The target was a two-component transcriptional regulator of the winged helix family, from the Microgenomates group.

Target sequence: MYKILVAEDDKLLANAYKVKLAREGYDVLIAADGNEVISTIDNFVPDLIVLDLIMPKTDGFLVLEHLKKSDKWKNVPVLVSSNLSQSEDIVRATKLGADDYIVKSDLSMKVLGDKIKALLLKKGTPKP

Starting minibinder sequence: SRPARRIRVVRQYLDHLAELGVGSSYYEQTRAYVRREYTEAEQRVALPLIDAYDAEARRRRAQ

Backbone model:
């Protein structure tokens, strides 16, 4: 069963993600800010991270950079889901190692599920 | 601004709940959250919106 860490500060949106992904058979943990990501990631050990770049008291670009520079976490796919929609934000996230990007205004629960499934497939067959 | 953001977010959430086809318990939980966390002005907008989504969901179940 794949484990998905969702970094989202809004309780309502986080609940929608949790409902969708639990129905898909994923084990889901919500982190409300970057500190919760860092404090929970070693125990939860996610297979994929959904990351909002805009959270209170958190620079989501710095969280992304931290994850992708970590030998332990750099190979875990990161799907960015953010209201930031300017090309420079998307390019910056991509340069920092985001594996895909959804602008939240384009988000549906189907699109979310499809992108997570695709990223987990790219992760490939688990190594022995 | 925080009030405009919260209304935009609850609309997005309600759209997601409608897509997921959830039952009335989710709309009741959303009302409870809004009553607890939103200002009176925000509730004046958000609660009728939740009611409209809940009513539409009930109509679709009856079809």

All structures and effects on binding described here came from computational prediction, and none was measured.

The first candidate combined R5H, Y13W and Y33M. On the binder's first helix, R5 had formed a salt bridge with target D9, while Y13 had lain against target L12, L13, N15 and A16 and hydrogen-bonded to N15. Binder Y33, on the second helix, had touched target K11 and L12. The candidate was expected to be a far weaker binder than the starting design. It could not be placed reliably on the target, so the lost charge pair and the bulkier ring were only possible causes.

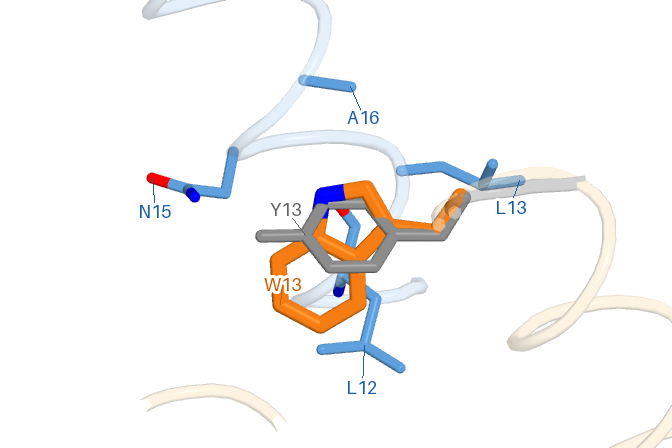
Y13W is overlaid on the starting pose beside target L12, L13, N15 and A16, with the old side chain in gray, the new one in orange and target residues in blue. Each close-up shows one of several predicted models, with close polar atoms joined by dashes; the description keeps to bonds found in a majority of the models.

Next came Q12R, Y13G and Y26E. Binder Q12 had grazed target L13, N83 and K104, Y13 had covered the patch around target L12 and A16, and Y26 had rested on target V19. These substitutions were expected to reduce affinity sharply, and no dependable binding mode emerged. Removing two aromatic rings probably stripped away useful packing surface.

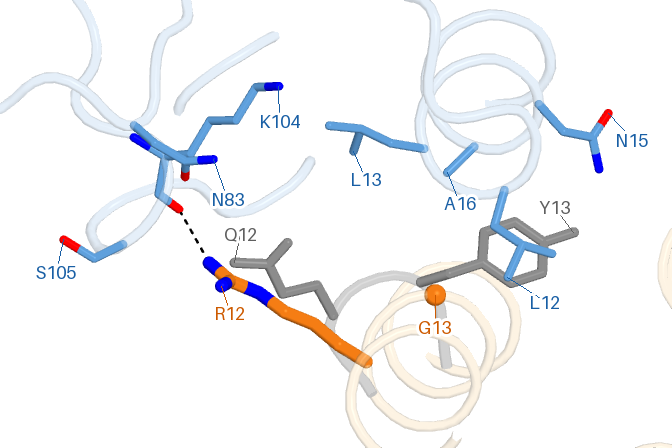
Y13G and Q12R are shown with target L12, L13, N15, A16, N83 and K104.

Q12L was then tried alone, replacing the glutamine that had brushed target L13, N83 and K104. A much weaker binder than the starting design was expected. The modelled complex was uncertain, and the glutamine's faint contacts did not explain so large a loss.

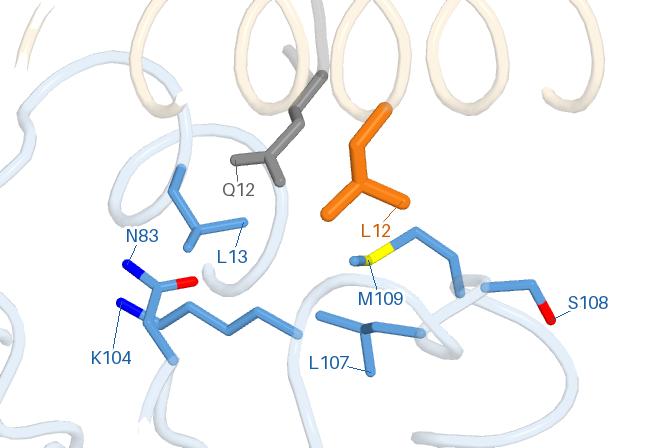
Q12L is shown among target L13, N83, K104, L107 and M109.

Another candidate carried Y13W, T30L and Y33L. All three original residues had touched target L12, with binder Y13 also hydrogen-bonding to target N15 and binder Y33 reaching target K11. Affinity was expected to fall steeply relative to the start. No reliable pose was found, perhaps because reshaping three side chains around one target leucine spoiled the fit.

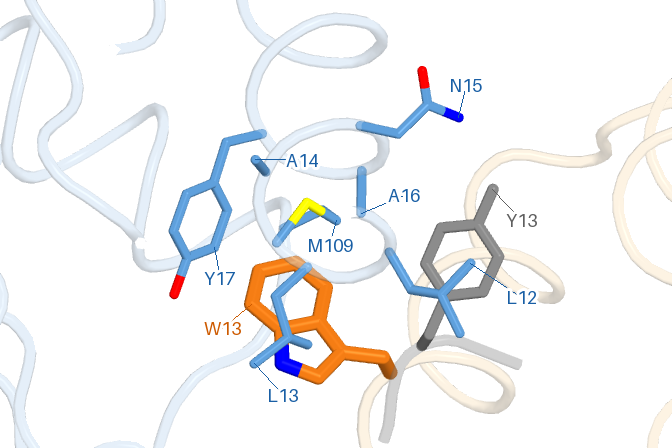
Y13W is overlaid on the starting pose near target L12 through Y17 and M109.

Q12L was also combined with Y26F and E40L. Binder Q12 had made only glancing contacts, Y26 had met target V19, and E40, on the binder's third helix, had no lasting partner on the target. This candidate was expected to bind far more weakly than the start and had no convincing pose. Since Q12L alone had done likewise, little could be learned about its companions.

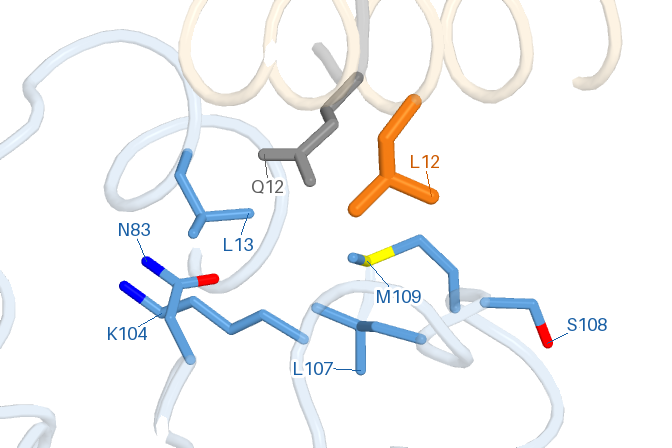
Q12L appears with target L13, N83, K104 and L107 through M109.

R5K and L20V changed both ends of the first helix. Binder R5 had paired with target D9, and binder L20 had nestled against target V19, K20 and M109 while its backbone hydrogen-bonded to target R23. The pair was expected to reduce affinity greatly, leaving the binder's placement unresolved. Lysine keeps the charge and valine the hydrophobicity, but both are shorter, and either may have lacked the necessary reach.

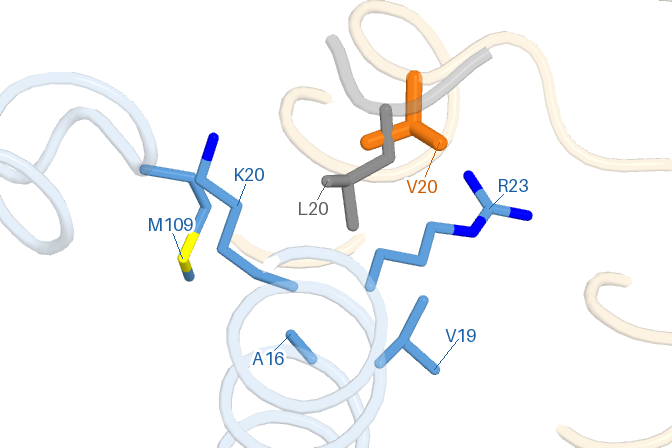
L20V is shown with target A16, V19, K20, R23 and M109.

D15K reversed the charge of a first-helix residue that had made no steady contact with the target. It was expected to enhance affinity over the start, and the candidate became the current lead. The lysine had no steady contact in this model either, but binder Q12 now packed against target L13 and hydrogen-bonded to the backbone of target K104. The benefit may have been indirect, with the altered charge helping the helix settle beside that target loop.

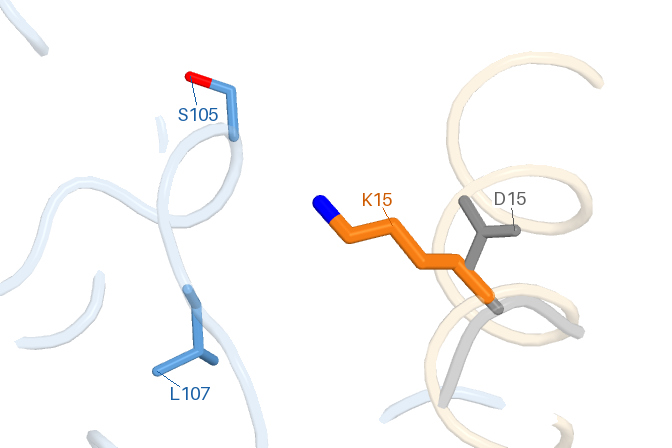
D15K is shown near target S105 and L107.

V9T and Y53A were added to that lead. Binder V9 had touched target D10 and L13, whereas Y53, on the binder's third helix, had no persistent target contact. The result was expected to be a stronger binder, and both substitutions were carried forward with D15K. The threonine kept the valine's partners, although binder V10 lost its contact with target L12 and binder Q12 lost its newly gained interactions. A hydroxyl might suit the neighbourhood of target D10, but the contacts did not clearly explain the gain, and neither substitution was tested alone.

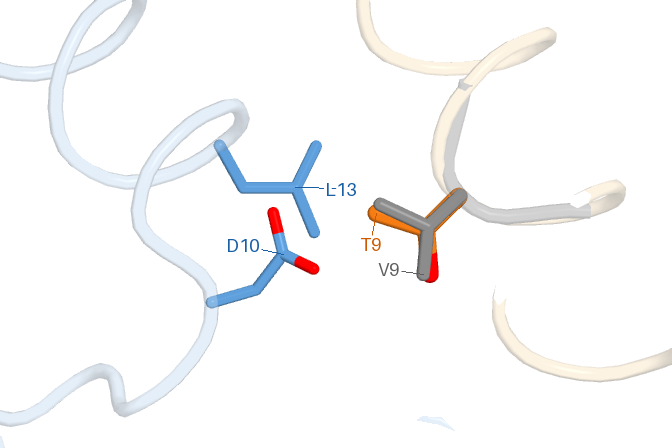
V9T is shown beside target D10 and L13.

The following candidate paired R5K with E19H. Binder R5 had supplied the salt bridge to target D9, and binder E19 had lain against target S108 and M109, hydrogen-bonding to the backbone of target M109 and K110. Affinity was expected to drop far below that of the current lead. No trustworthy pose remained. Histidine may have been a poor replacement for a carboxylate facing backbone amides, though R5K could also have contributed.

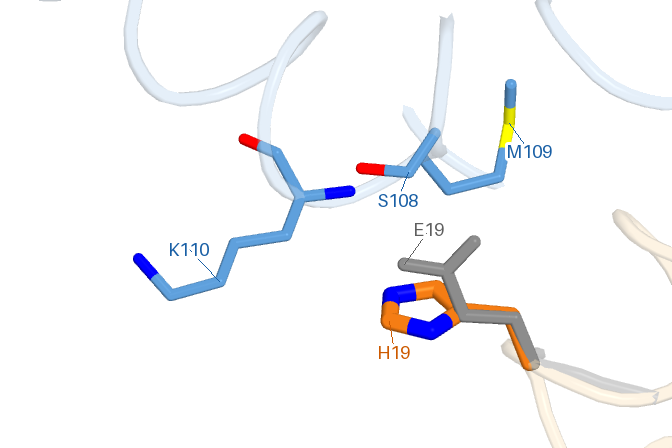
E19H is overlaid on the earlier design's pose with target S108, M109 and K110.

Y26F removed the hydroxyl from the binder ring that had rested on target V19. It was expected to leave affinity essentially unchanged and was not kept. Phenylalanine made the same contact, suggesting that the ring did the packing and the hydroxyl added little.

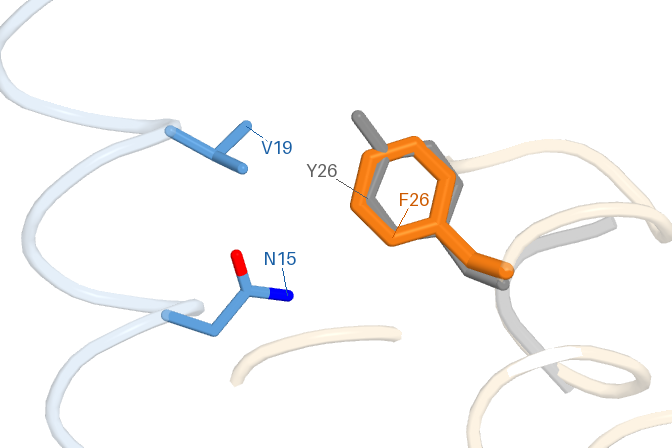
Y26F is shown with target N15 and V19.

E19D and Y33E altered the binder glutamate that had bonded to the backbone of target M109 and K110, and the tyrosine that had touched target K11 and L12. The candidate was expected to be a much weaker binder than the current lead, and its position on the target was uncertain. Aspartate may have been too short for those hydrogen bonds, and glutamate was probably a poor cover for the target leucine.

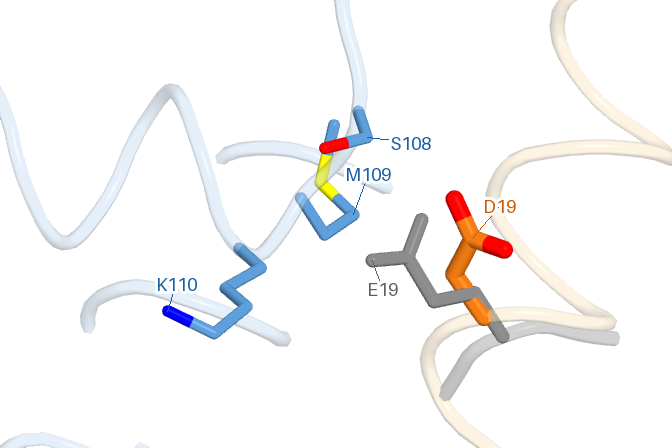
E19D is shown with target S108, M109 and K110.

T9R, Y13H and A41D came together. Binder T9 had contacted target D10 and L13, and binder Y13 had packed against target L12, L13 and A16 while hydrogen-bonding to N15. Binder A41 had no regular target contact. The set was expected to reduce affinity severely and gave no credible complex. Arginine may have crowded a site suited to a small residue, while histidine offered less hydrophobic surface than tyrosine.

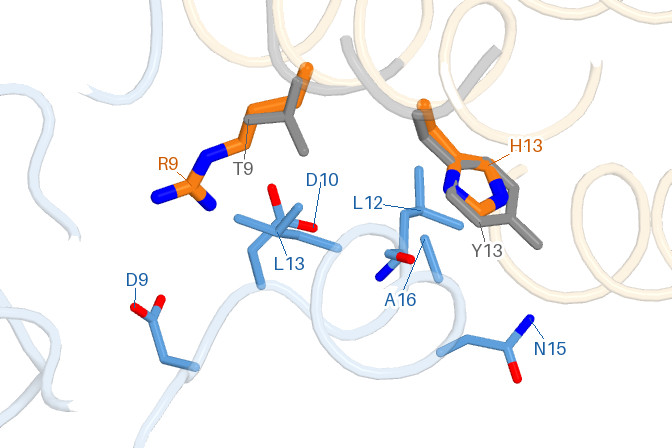
Y13H and T9R are shown with target D9, D10, L12, L13, N15 and A16.

Another combination was T9F, E19D and Y26W, at binder positions that had faced target D10 and L13, target S108 through K110, and target V19, respectively. Far weaker binding than the current lead's was expected, with no well-defined pose. Either enlarged side chain might have held the helices away from the target, and the shortened acid was again a suspect.

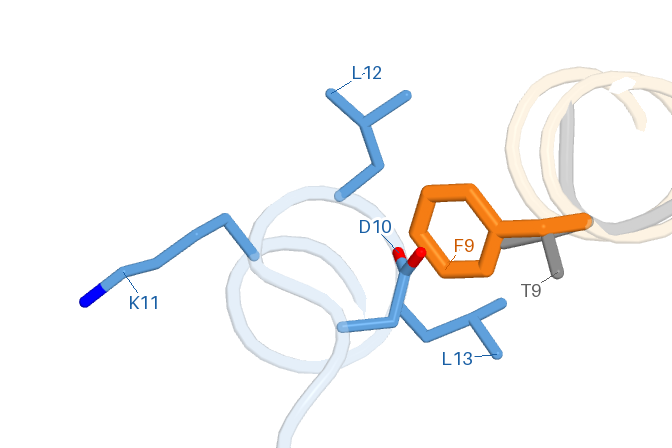
T9F is overlaid on the earlier design's pose beside target D10, K11, L12 and L13.

Q12M, V22D and T30I followed. Binder Q12 had skimmed target L13, N83, K104 and S105, the binder's loop residue V22 had grazed target R23, and binder T30 had touched target L12. The substitutions were expected to reduce affinity by a wide margin. The methionine reached target L107 and M109 and the other two residues kept their partners, but the binder shifted. Binder T9 traded target D10 for target L12, and binder H16 gained target K20. Meanwhile, binder R5 lost its salt bridge and binder Y13 lost target L13. The new packing apparently did not compensate for disturbing these contacts.

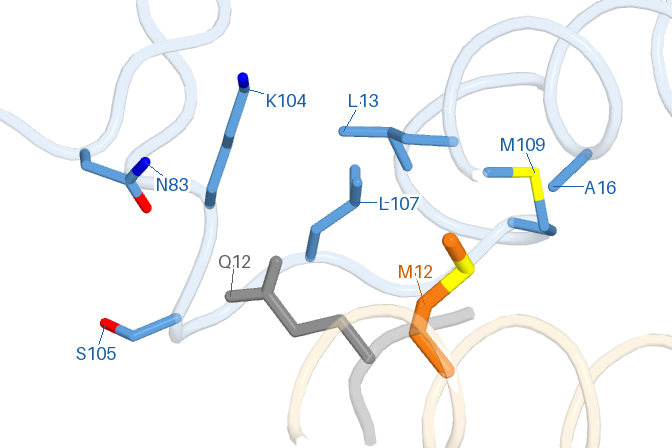
Q12M is shown among target L13, N83, K104, S105, L107 and M109.

The next candidate carried P3F, Q12L and H16L, all on the first helix. Binder P3 had no steady target contact, Q12 had only light ones, and H16 had lain against target A16, L107 and M109. It was expected to be a stronger binder and became the current lead, retaining V9T, D15K and Y53A. Binder L12 packed against target L13 and L107, and binder L16 kept the histidine's partners and added target S108. Binder F3 found no steady partner, and binder E19 lost its hydrogen bond to target K110.

The two leucines, one helical turn apart, plausibly formed a continuous nonpolar surface against the target's leucines and methionine. Q12L alone had been strongly unfavorable in the starting design, so its effect seemed to depend on the surrounding sequence. None of the three substitutions could be credited individually.

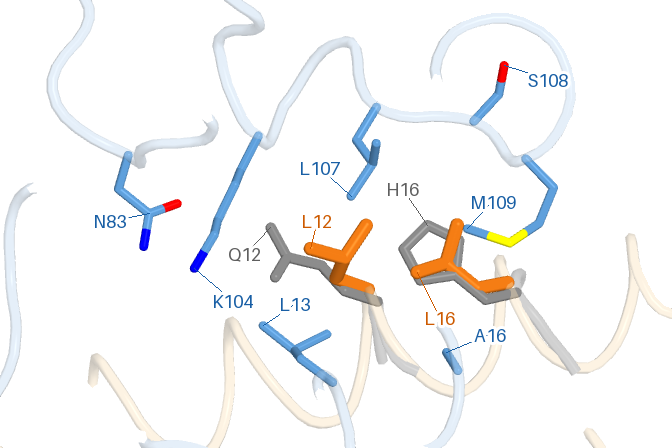
H16L and Q12L are shown with target L13, A16, L107, S108 and M109.

G23P and E40L changed a loop residue and a third-helix residue of the binder, neither of which had consistently touched the target. Affinity was expected to stay about level with the current lead, and neither substitution was adopted. The new side chains also lacked steady contacts, which probably explained the tolerance.

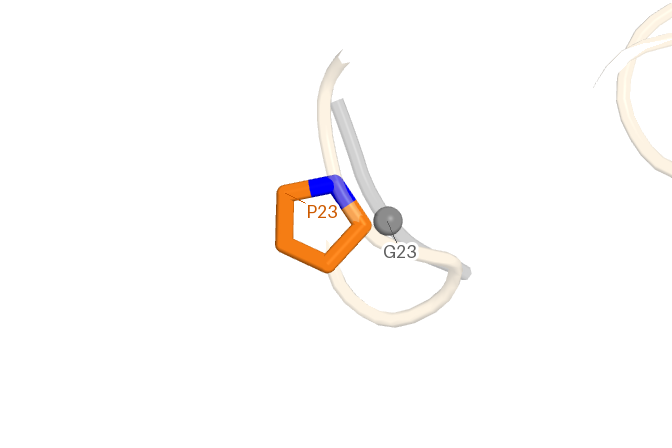
G23P is shown with no target residue near enough to be drawn.

L12K, L20E and Y33E placed charges at three binder positions. Binder L12 had touched target L13 and L107, binder L20 had touched target V19, K20 and M109, and binder Y33 had touched target K11 and L12. The candidate was expected to be a far weaker binder and could not be positioned with confidence. Despite the target lysines near the new glutamates, burying charges against largely nonpolar surfaces was probably too costly.

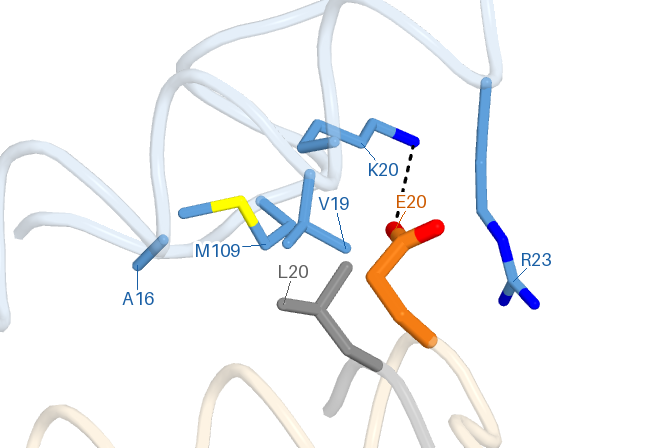
L20E is shown with target A16, V19, K20, R23 and M109.

T9V, K15H and S24D were tried together. In the current lead, binder T9 had contacted target D10 and L13, binder K15 had by now formed a hydrogen bond to the backbone of target L107, and binder S24 had no stable target contact. The combination was expected to reduce affinity greatly. The valine added a contact with target L12 and binder E19 regained its bond to target K110, but neither H15 nor D24 engaged the target steadily. Losing the lysine's hydrogen bond or the threonine's hydroxyl would fit the earlier gains at those positions, although S24D could not be excluded.

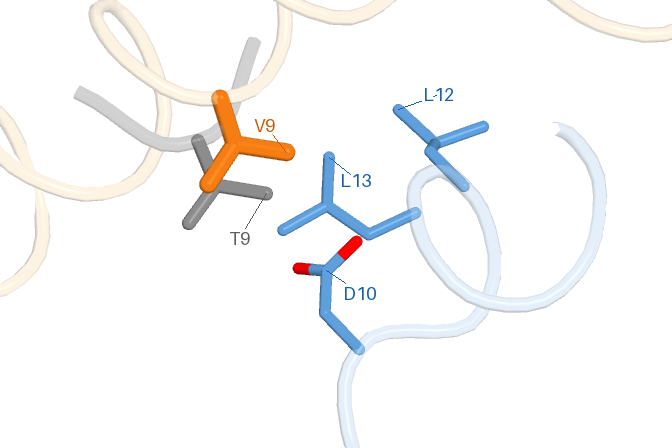
T9V is shown beside target D10, L12 and L13.

E19M replaced the binder glutamate that had packed against target S108 and M109 and hydrogen-bonded to the latter's backbone. This single substitution was expected to give a much weaker binder than the current lead, and no reliable pose was obtained. Methionine has similar reach but lacks a carboxylate, so the polar interaction with the target backbone was probably important. That reading also fitted the candidates containing E19H or E19D, which changed the acid's chemistry or length.

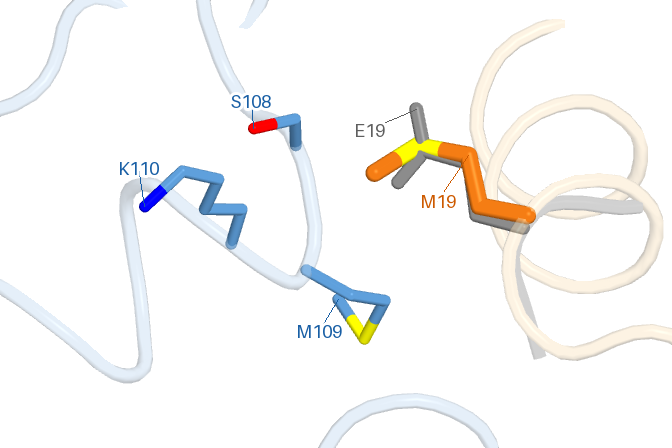
E19M is overlaid on the earlier design's pose with target S108, M109 and K110.

The best design overall carried P3F, V9T, Q12L, D15K, H16L and Y53A. It was expected to be a far stronger binder than the starting design, and its interface was predicted with confidence.

Final sequence: SRFARRIRTVRLYLKLLAELGVGSSYYEQTRAYVRREYTEAEQRVALPLIDAADAEARRRRAQ

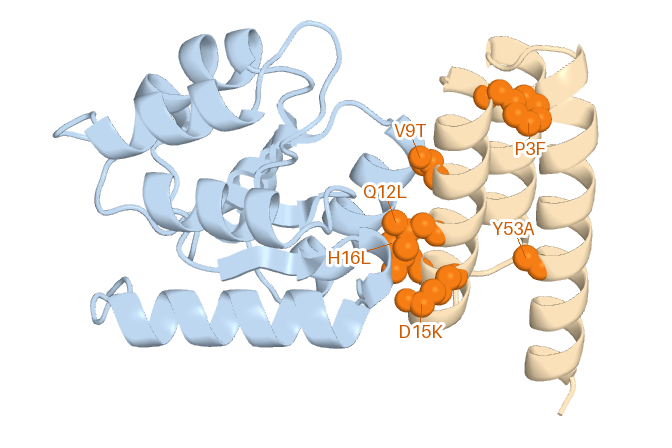
The whole final complex is shown with the target in pale blue, the binder in pale orange and the side chains that differ from the start as orange spheres.

The predictions favored a first helix with a hydrophobic centre and polar contacts at its edges. Binder L12, L16 and L20 together covered target L13, A16, V19, L107 and M109, while binder Y13 combined ring packing with a hydrogen bond to target N15. Leucine at binder position 12 was favored only in a design that also had L16 and the other retained substitutions. At the edges, the preferred binder residues were arginine at 5 for target D9, a small threonine at 9 beside target D10, lysine at 15 for the backbone of target L107, and glutamate at 19 for the backbone of target M109. Single substitutions supported the choices at 15 and 19 most directly. On the second helix, either tyrosine or phenylalanine at 26 served against target V19, and tyrosine at 33 covered target K11 and L12.

The predictions argued against replacing binder E19. Less certainly, because the changes came in groups, they also disfavored bulky residues at binder position 9, charges at 12, 20, 26 or 33, shorter side chains at 5 or 20, and the replacements tried for binder Y13 and Y33.